# Side-chain recognition between a minibinder and a MoaD/ThiS family protein

Target, a MoaD/ThiS family protein from Phenylobacterium sp.: MPDVMSKAPETTSANTTILFFGAVGDRLGRSHRVHVPPGGISLNELKALIATQLPEGAAALAASGVRAAVSQVLVIDDGYIHPGAEVAFFSAFSGG

Starting minibinder, 89 residues: SLLDEGLGLRYNFKVAARSVAVIGDPRLRRIFNSKEPRLRNGIEKLVAQLKVFEAGKSKIPRAELIRRMSGLQREVTELLDLIVEKQKQ

Here is the predicted structure of the unmutated complex.
Amino acid sequence: MPDVMSKAPETTSANTTILFFGAVGDRLGRSHRVHVPPGGISLNELKALIATQLPEGAAALAASGVRAAVSQVLVIDDGYIHPGAEVAFFSAFSGG
Amino acid sequence: SLLDEGLGLRYNFKVAARSVAVIGDPRLRRIFNSKEPRLRNGIEKLVAQLKVFEAGKSKIPRAELIRRMSGLQREVTELLDLIVEKQKQ
Repeated sequence: MPDVMSKAPETTSANTTILFFGAVGDRLGRSHRVHVPPGGISLNELKALIATQLPEGAAALAASGVRAAVSQVLVIDDGYIHPGAEVAFFSAFSGG
Repeated sequence: SLLDEGLGLRYNFKVAARSVAVIGDPRLRRIFNSKEPRLRNGIEKLVAQLKVFEAGKSKIPRAELIRRMSGLQREVTELLDLIVEKQKQ
């Protein structure tokens, strides 16, 4: 069947940048862009979205010592992600 | 790359600084302020040195750059650990 009915957008309007540093970045790349709906999502929902969109996303974000920051503020609980926020995942381990 | 590691270190320091400001704890702020000028200057100097290294023009050995970066990483990690500890209270 020809793909004539596929008018899927070339891109979803990505509005939020996810940065990856350290071991997380080695697995997932330096950055990834996602669409966050107008009502926002939780940090846990964002992790699930990344796990769906990137190979190894679930394993990399679940690794021991991975921390998150939302708009450069460290988050230890399930935080809120507004559209356009900058989110980073990184390791803060001391050198071994 | 080493430059990527240094840029990550700089980002982690920004997270520490913003988090200290948001938390507003006077003791945490005093500890951060006592270290901030040296860490900020050291990290910016390291990033500049890593850019020169990435361009193949550095006279500083790779091992020395790693040593300098590791020292700064340890201090930033200590700050992040203090922030986490305060957030749990």

The site combined target strand residues, including Leu19, Phe21, Arg67, Ala69, Glu86 and Phe90, with loops bearing Gln72, Val73, Leu74, Ile76 and Phe93. The binder faced it with helices 1 and 3. All structures and binding effects described here were predicted by computation, and none was measured. Each mutant was built on and compared with the current lead, initially the starting design.

## 1. Gln87Lys

The predicted result of Gln87Lys was a gain in binding. On helix 3, both glutamine and lysine hydrogen-bonded to the backbone of target Leu74 and lay against target Ile76, so the contacts did not explain the difference. The mutant became the current lead.

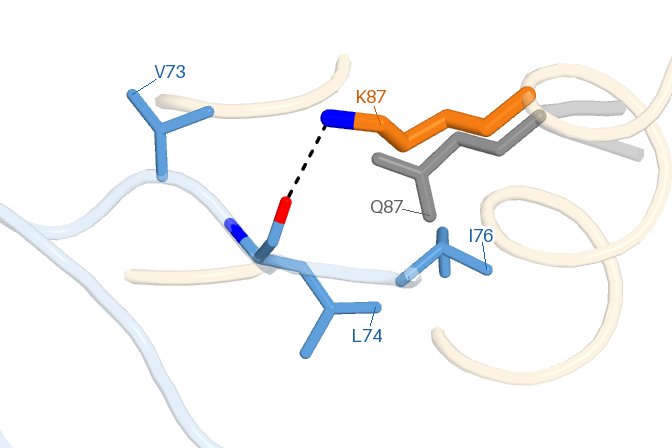
Gln87Lys, with the old side chain gray, the new one orange, and target Val73, Leu74 and Ile76 blue. Throughout, dashed lines are the polar contacts of just the one model drawn; the text counts only contacts that most of the models share.

## 2. Val15Gln

The computed effect of Val15Gln on affinity was severely detrimental. The helix 1 valine had nestled among target Ala69, Gln72, Leu74 and Phe90, whereas the mutant could not be placed reliably on the target. A longer, polar side chain probably suited this largely nonpolar patch poorly. Valine stayed.

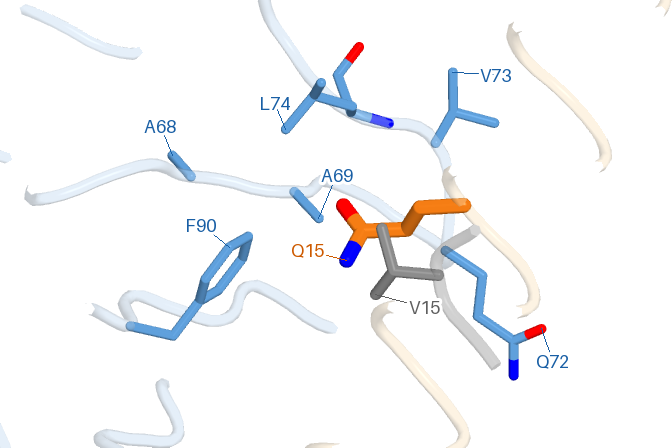
Val15Gln amid target Ala69, Gln72, Leu74 and Phe90.

## 3. Asp81Trp

With Asp81Trp, the binder was expected to bind far worse. This helix 3 position exchanged a salt bridge with target Arg67 for contact with target Phe93. Neither that contact nor relief of the like-charge approach between binder Glu5 and target Asp26 appeared to repay the lost ion pair. Aspartate was retained.

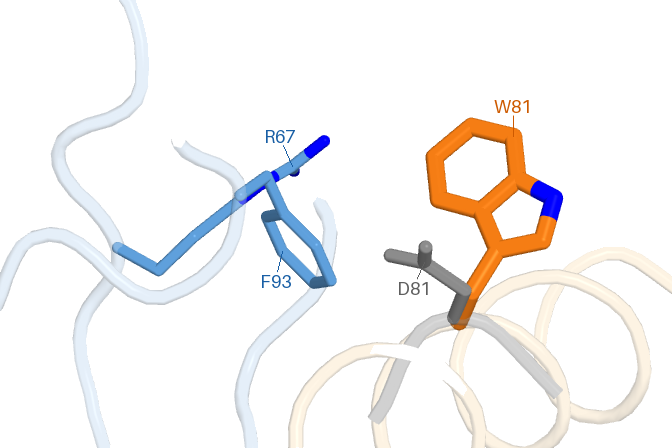
Asp81Trp with target Arg67 and Phe93.

## 4. Tyr11Leu

A binder carrying Tyr11Leu was predicted to fall far short of the current lead. From helix 1, tyrosine had covered target Leu19, Phe21, Glu86 and Ala88 and hydrogen-bonded to the glutamate. The mutant yielded no trustworthy bound arrangement, plausibly because leucine offers neither a broad ring nor a hydroxyl. It was dropped.

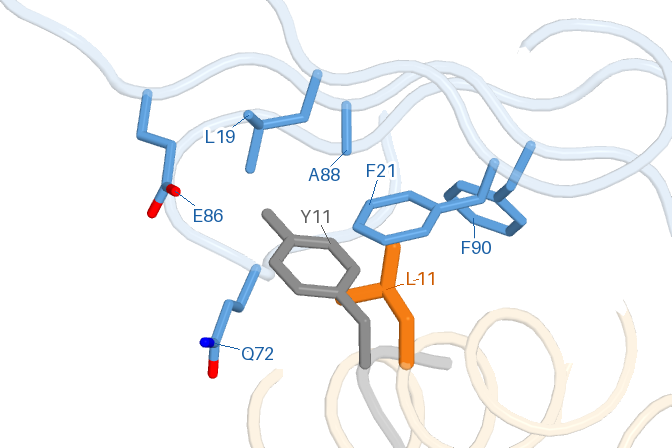
Tyr11Leu beside target Leu19, Phe21, Glu86 and Ala88.

## 5. Leu80Ala

The Leu80Ala mutant underperformed the current lead in modelled binding. On helix 3, leucine had only grazed target Arg67, Leu74 and Phe90, and alanine no longer reached the last of these. Although binder Lys14 gained contact with target Gln72, leucine's loose filling of space apparently mattered more. Leucine remained.

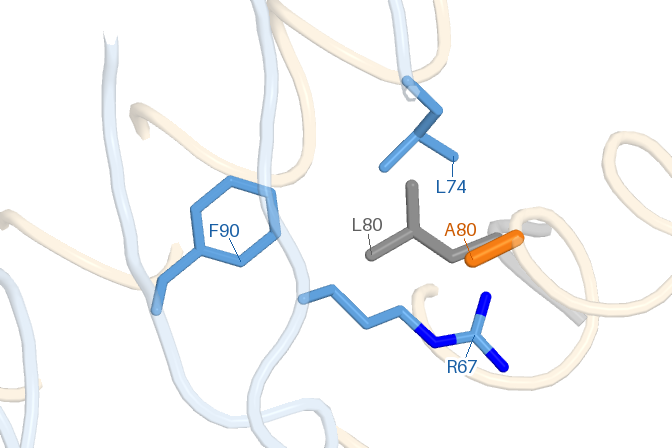
Leu80Ala near target Arg67, Leu74 and Phe90.

## 6. Val15Asn + Ser70Leu

Val15Asn + Ser70Leu greatly weakened predicted binding. Binder Asn15 still met target Ala69 and Gln72 but lost target Leu74 and Phe90, and binder Ile83 also parted from that leucine. On helix 3, Leu70 reached target Phe93 and Gly95, where serine had merely brushed the ring. Neither mutation was isolated, though the Val15Gln result cast suspicion on polarity at position 15. Both were discarded.

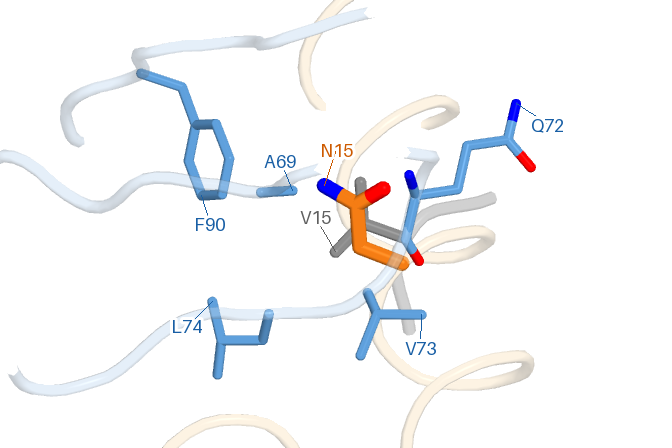
Val15Asn among target Ala69, Gln72, Leu74 and Phe90.

## 7. Arg18Lys + Lys87Ile

The binding prediction for Arg18Lys + Lys87Ile was essentially no change. On helix 1, Lys18 kept arginine's contact with target Gln72, touched target Val73 and hydrogen-bonded to the backbone of target Ser71. Binder Ile87 stayed against target Ile76 but could not donate a side-chain hydrogen bond to target Leu74. These effects may have cancelled, or each been small. The current lead stood.

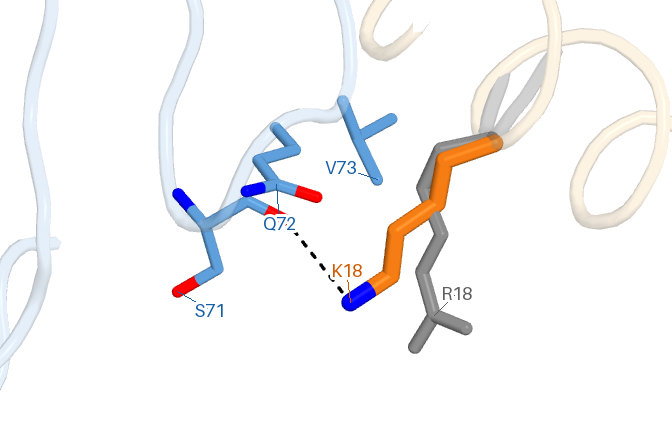
Arg18Lys alongside target Ser71, Gln72 and Val73.

## 8. Val84Ala

The modelled effect of Val84Ala on affinity was beneficial. The helix 3 valine had leaned on target Ile76, whereas alanine only skimmed target Arg67, Leu74 and Ile76. No firm new contact explained the gain, though a smaller side chain may have let the helix settle more comfortably. The mutation was carried forward.

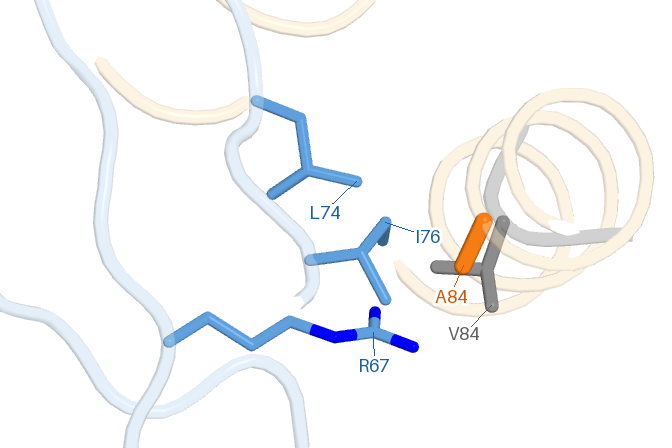
Val84Ala facing target Arg67, Leu74 and Ile76.

## 9. Asn12Ile

Once Asn12Ile was made, the binder was expected to bind better. On helix 1, isoleucine preserved asparagine's contact with target Phe90 and extended to target Phe93. Binder Glu5 and Gln73 gained hydrogen bonds to the target backbone at Gly95 and Phe93, respectively, although binder Val15 lost target Phe90. Closer engagement of the target's Phe93 loop probably helped, and the mutant became the current lead.

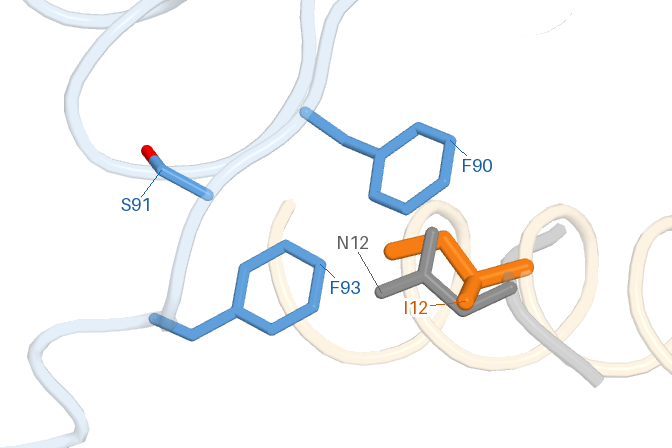
Asn12Ile next to target Phe90, Ser91 and Phe93.

## 10. Leu80Ala

With Leu80Ala included in this newer background, the binder was predicted to trail the current lead. Leucine had by now rested against target Arg67, Leu74 and Phe90, while alanine offered only a backbone hydrogen bond with that arginine. The loop hydrogen bonds from binder Glu5 and Gln73 also vanished. Nonpolar bulk again seemed useful here, and leucine was kept.

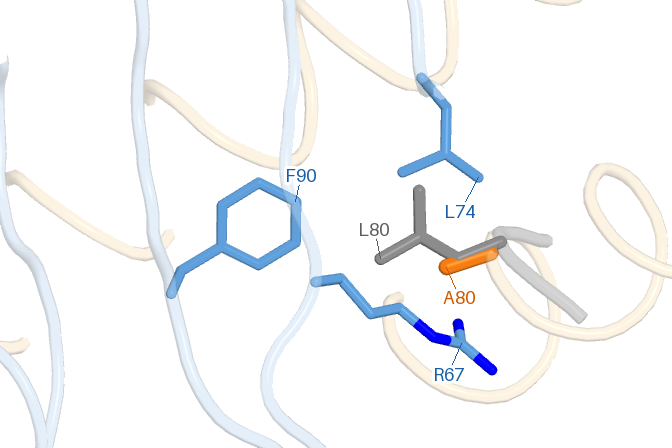
Leu80Ala opposite target Arg67, Leu74 and Phe90.

## 11. Lys87Gln

The Lys87Gln mutant's computed binding paralleled that of the current lead. Glutamine, like lysine, bonded to the backbone of target Leu74 and touched target Ile76. Lysine's earlier advantage was thus not evident in this background, for reasons the contacts did not reveal. The current lead was unchanged.

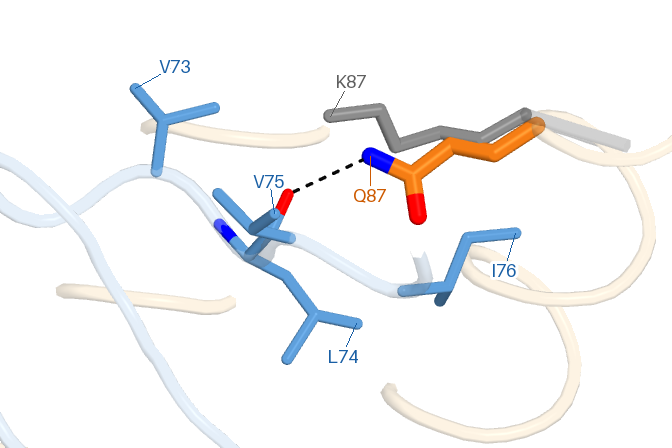
Lys87Gln beside target Val73, Leu74, Val75 and Ile76.

## 12. Ile12Gln + Lys87Gln

Ile12Gln + Lys87Gln improved predicted binding. Binder Gln12 gave up target Phe93 but retained target Phe90 and hydrogen-bonded to the backbone of target Ser91, while position 87 kept its contacts. Among other shifts, binder Val15 regained target Phe90 and binder Ile66 met target Phe93. Because Lys87Gln alone had been about neutral, the gain most likely came from Gln12, whose methylenes can lie on a ring while its amide bonds to backbone. Both mutations were adopted.

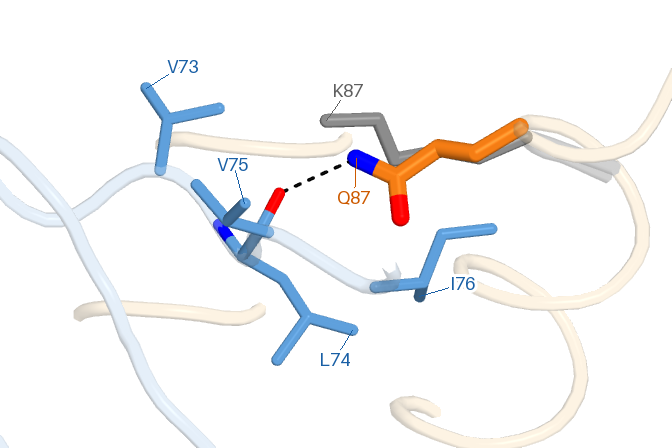
Lys87Gln shown with target Val73 through Ile76.

## 13. Ser19Val

The forecast for Ser19Val was a large loss of binding. The helix 1 serine had hydrogen-bonded to the backbone of target Leu74. Valine instead pressed against target Val73 and Leu74, while binder Val22 lost the former and binder Leu80 and Ile83 the latter. The branched side chain probably both left a backbone group unpartnered and crowded out its neighbours. Serine stayed.

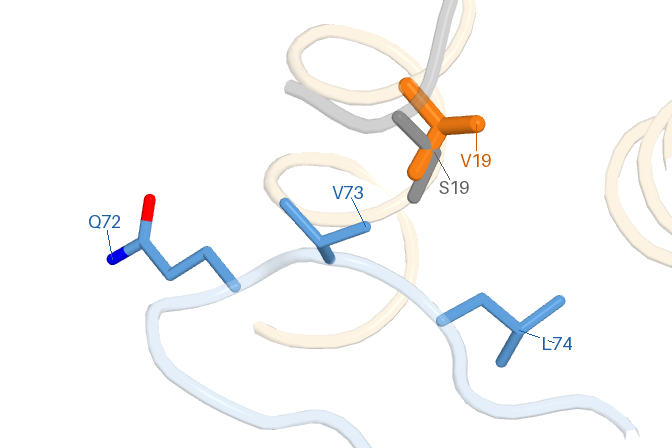
Ser19Val against target Gln72, Val73 and Leu74.

## 14. Met69Leu + Lys88Arg

For Met69Leu + Lys88Arg, no appreciable effect on affinity was expected. Both helix 3 mutations conserved chemistry and contacts: position 69 remained nonpolar against target Phe93, and position 88 still laid a long, basic side chain along target Ile76. Neither was carried forward.

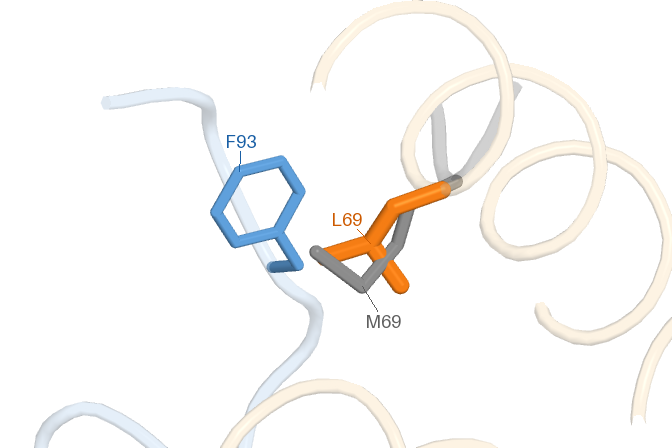
Met69Leu with target Phe93.

## 15. Gln12Leu + Ser70Lys

Given Gln12Leu + Ser70Lys, the binder was predicted to bind worse. Binder Leu12 touched target Phe90 and Phe93 but forfeited the hydrogen bond to target Ser91. Binder Lys70 found no lasting partner, where serine had lightly met target Phe93 and Gly95. Binder Glu5 and Ile66 also lost target Phe93, and binder Val15 lost target Phe90. The missing hydrogen bond was a plausible cause, but the mutations were not separated, and both were set aside.

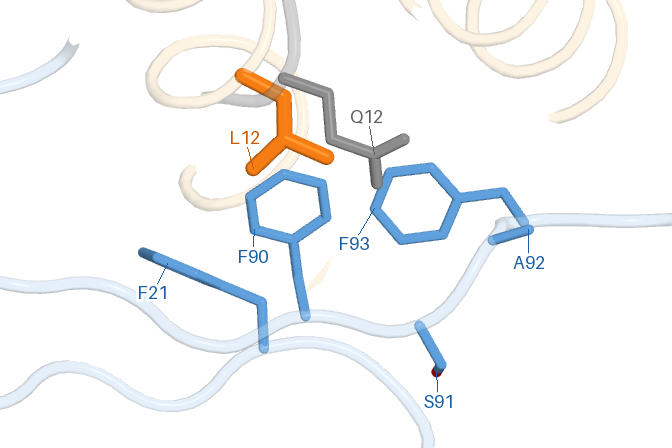
Gln12Leu near target Phe21, Phe90, Ser91 and Phe93.

## 16. Arg18Ser

With Arg18Ser in place, modelled binding tracked the current lead closely. Serine maintained arginine's contact with target Gln72, suggesting that neither length nor positive charge mattered much here. The mutation was not adopted.

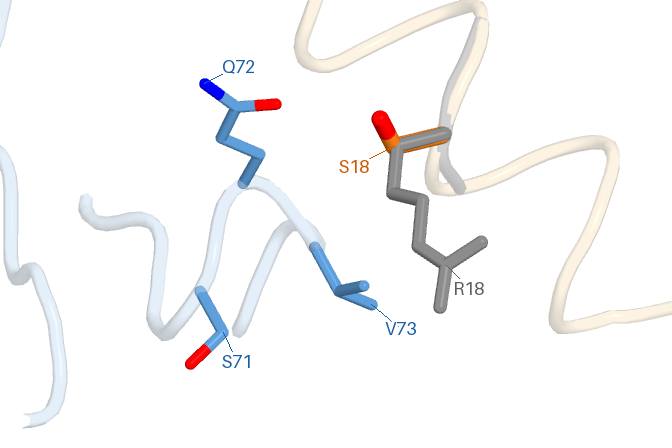
Arg18Ser beside target Ser71, Gln72 and Val73.

## The best design and what the target favors

Mutant 12 was the best overall, with predicted binding far better than that of the start. Since position 87 had returned to glutamine, its net change was Asn12Gln + Val84Ala.

Final sequence: SLLDEGLGLRYQFKVAARSVAVIGDPRLRRIFNSKEPRLRNGIEKLVAQLKVFEAGKSKIPRAELIRRMSGLQREVTELLDLIAEKQKQ

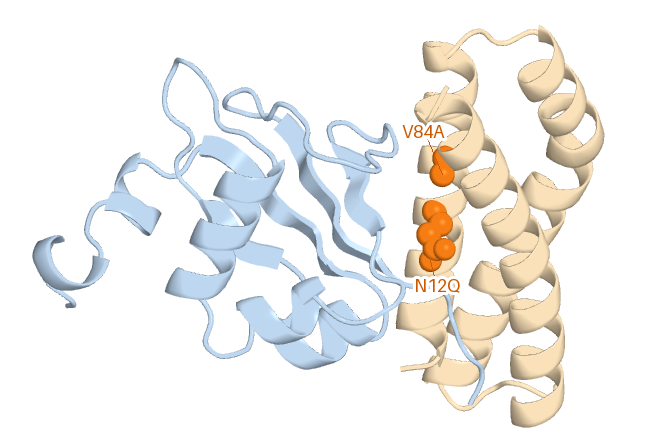
The final complex, with the target pale blue, the binder pale orange and the side chains that differ from the start as orange spheres.

On binder helix 1, the predictions favored aromatic Tyr11 spanning the target's strands and bonding to its Glu86, with compact, nonpolar Val15 between target Leu74 and Phe90. They favored polar side chains where target backbone was within reach: Gln12 for target Ser91, and small Ser19 for target Leu74.

On helix 3, they favored leucine's bulk at 80, an acid at 81 opposite target Arg67, and alanine over valine at 84. Binder positions 18 and 87 were more permissive, and 69 and 88 tolerated a conservative pair of mutations. The predictions argued against shrinking binder Tyr11 or Leu80, making position 15 polar, or trading the polar interactions of binder Ser19 and Asp81 for hydrophobic contact.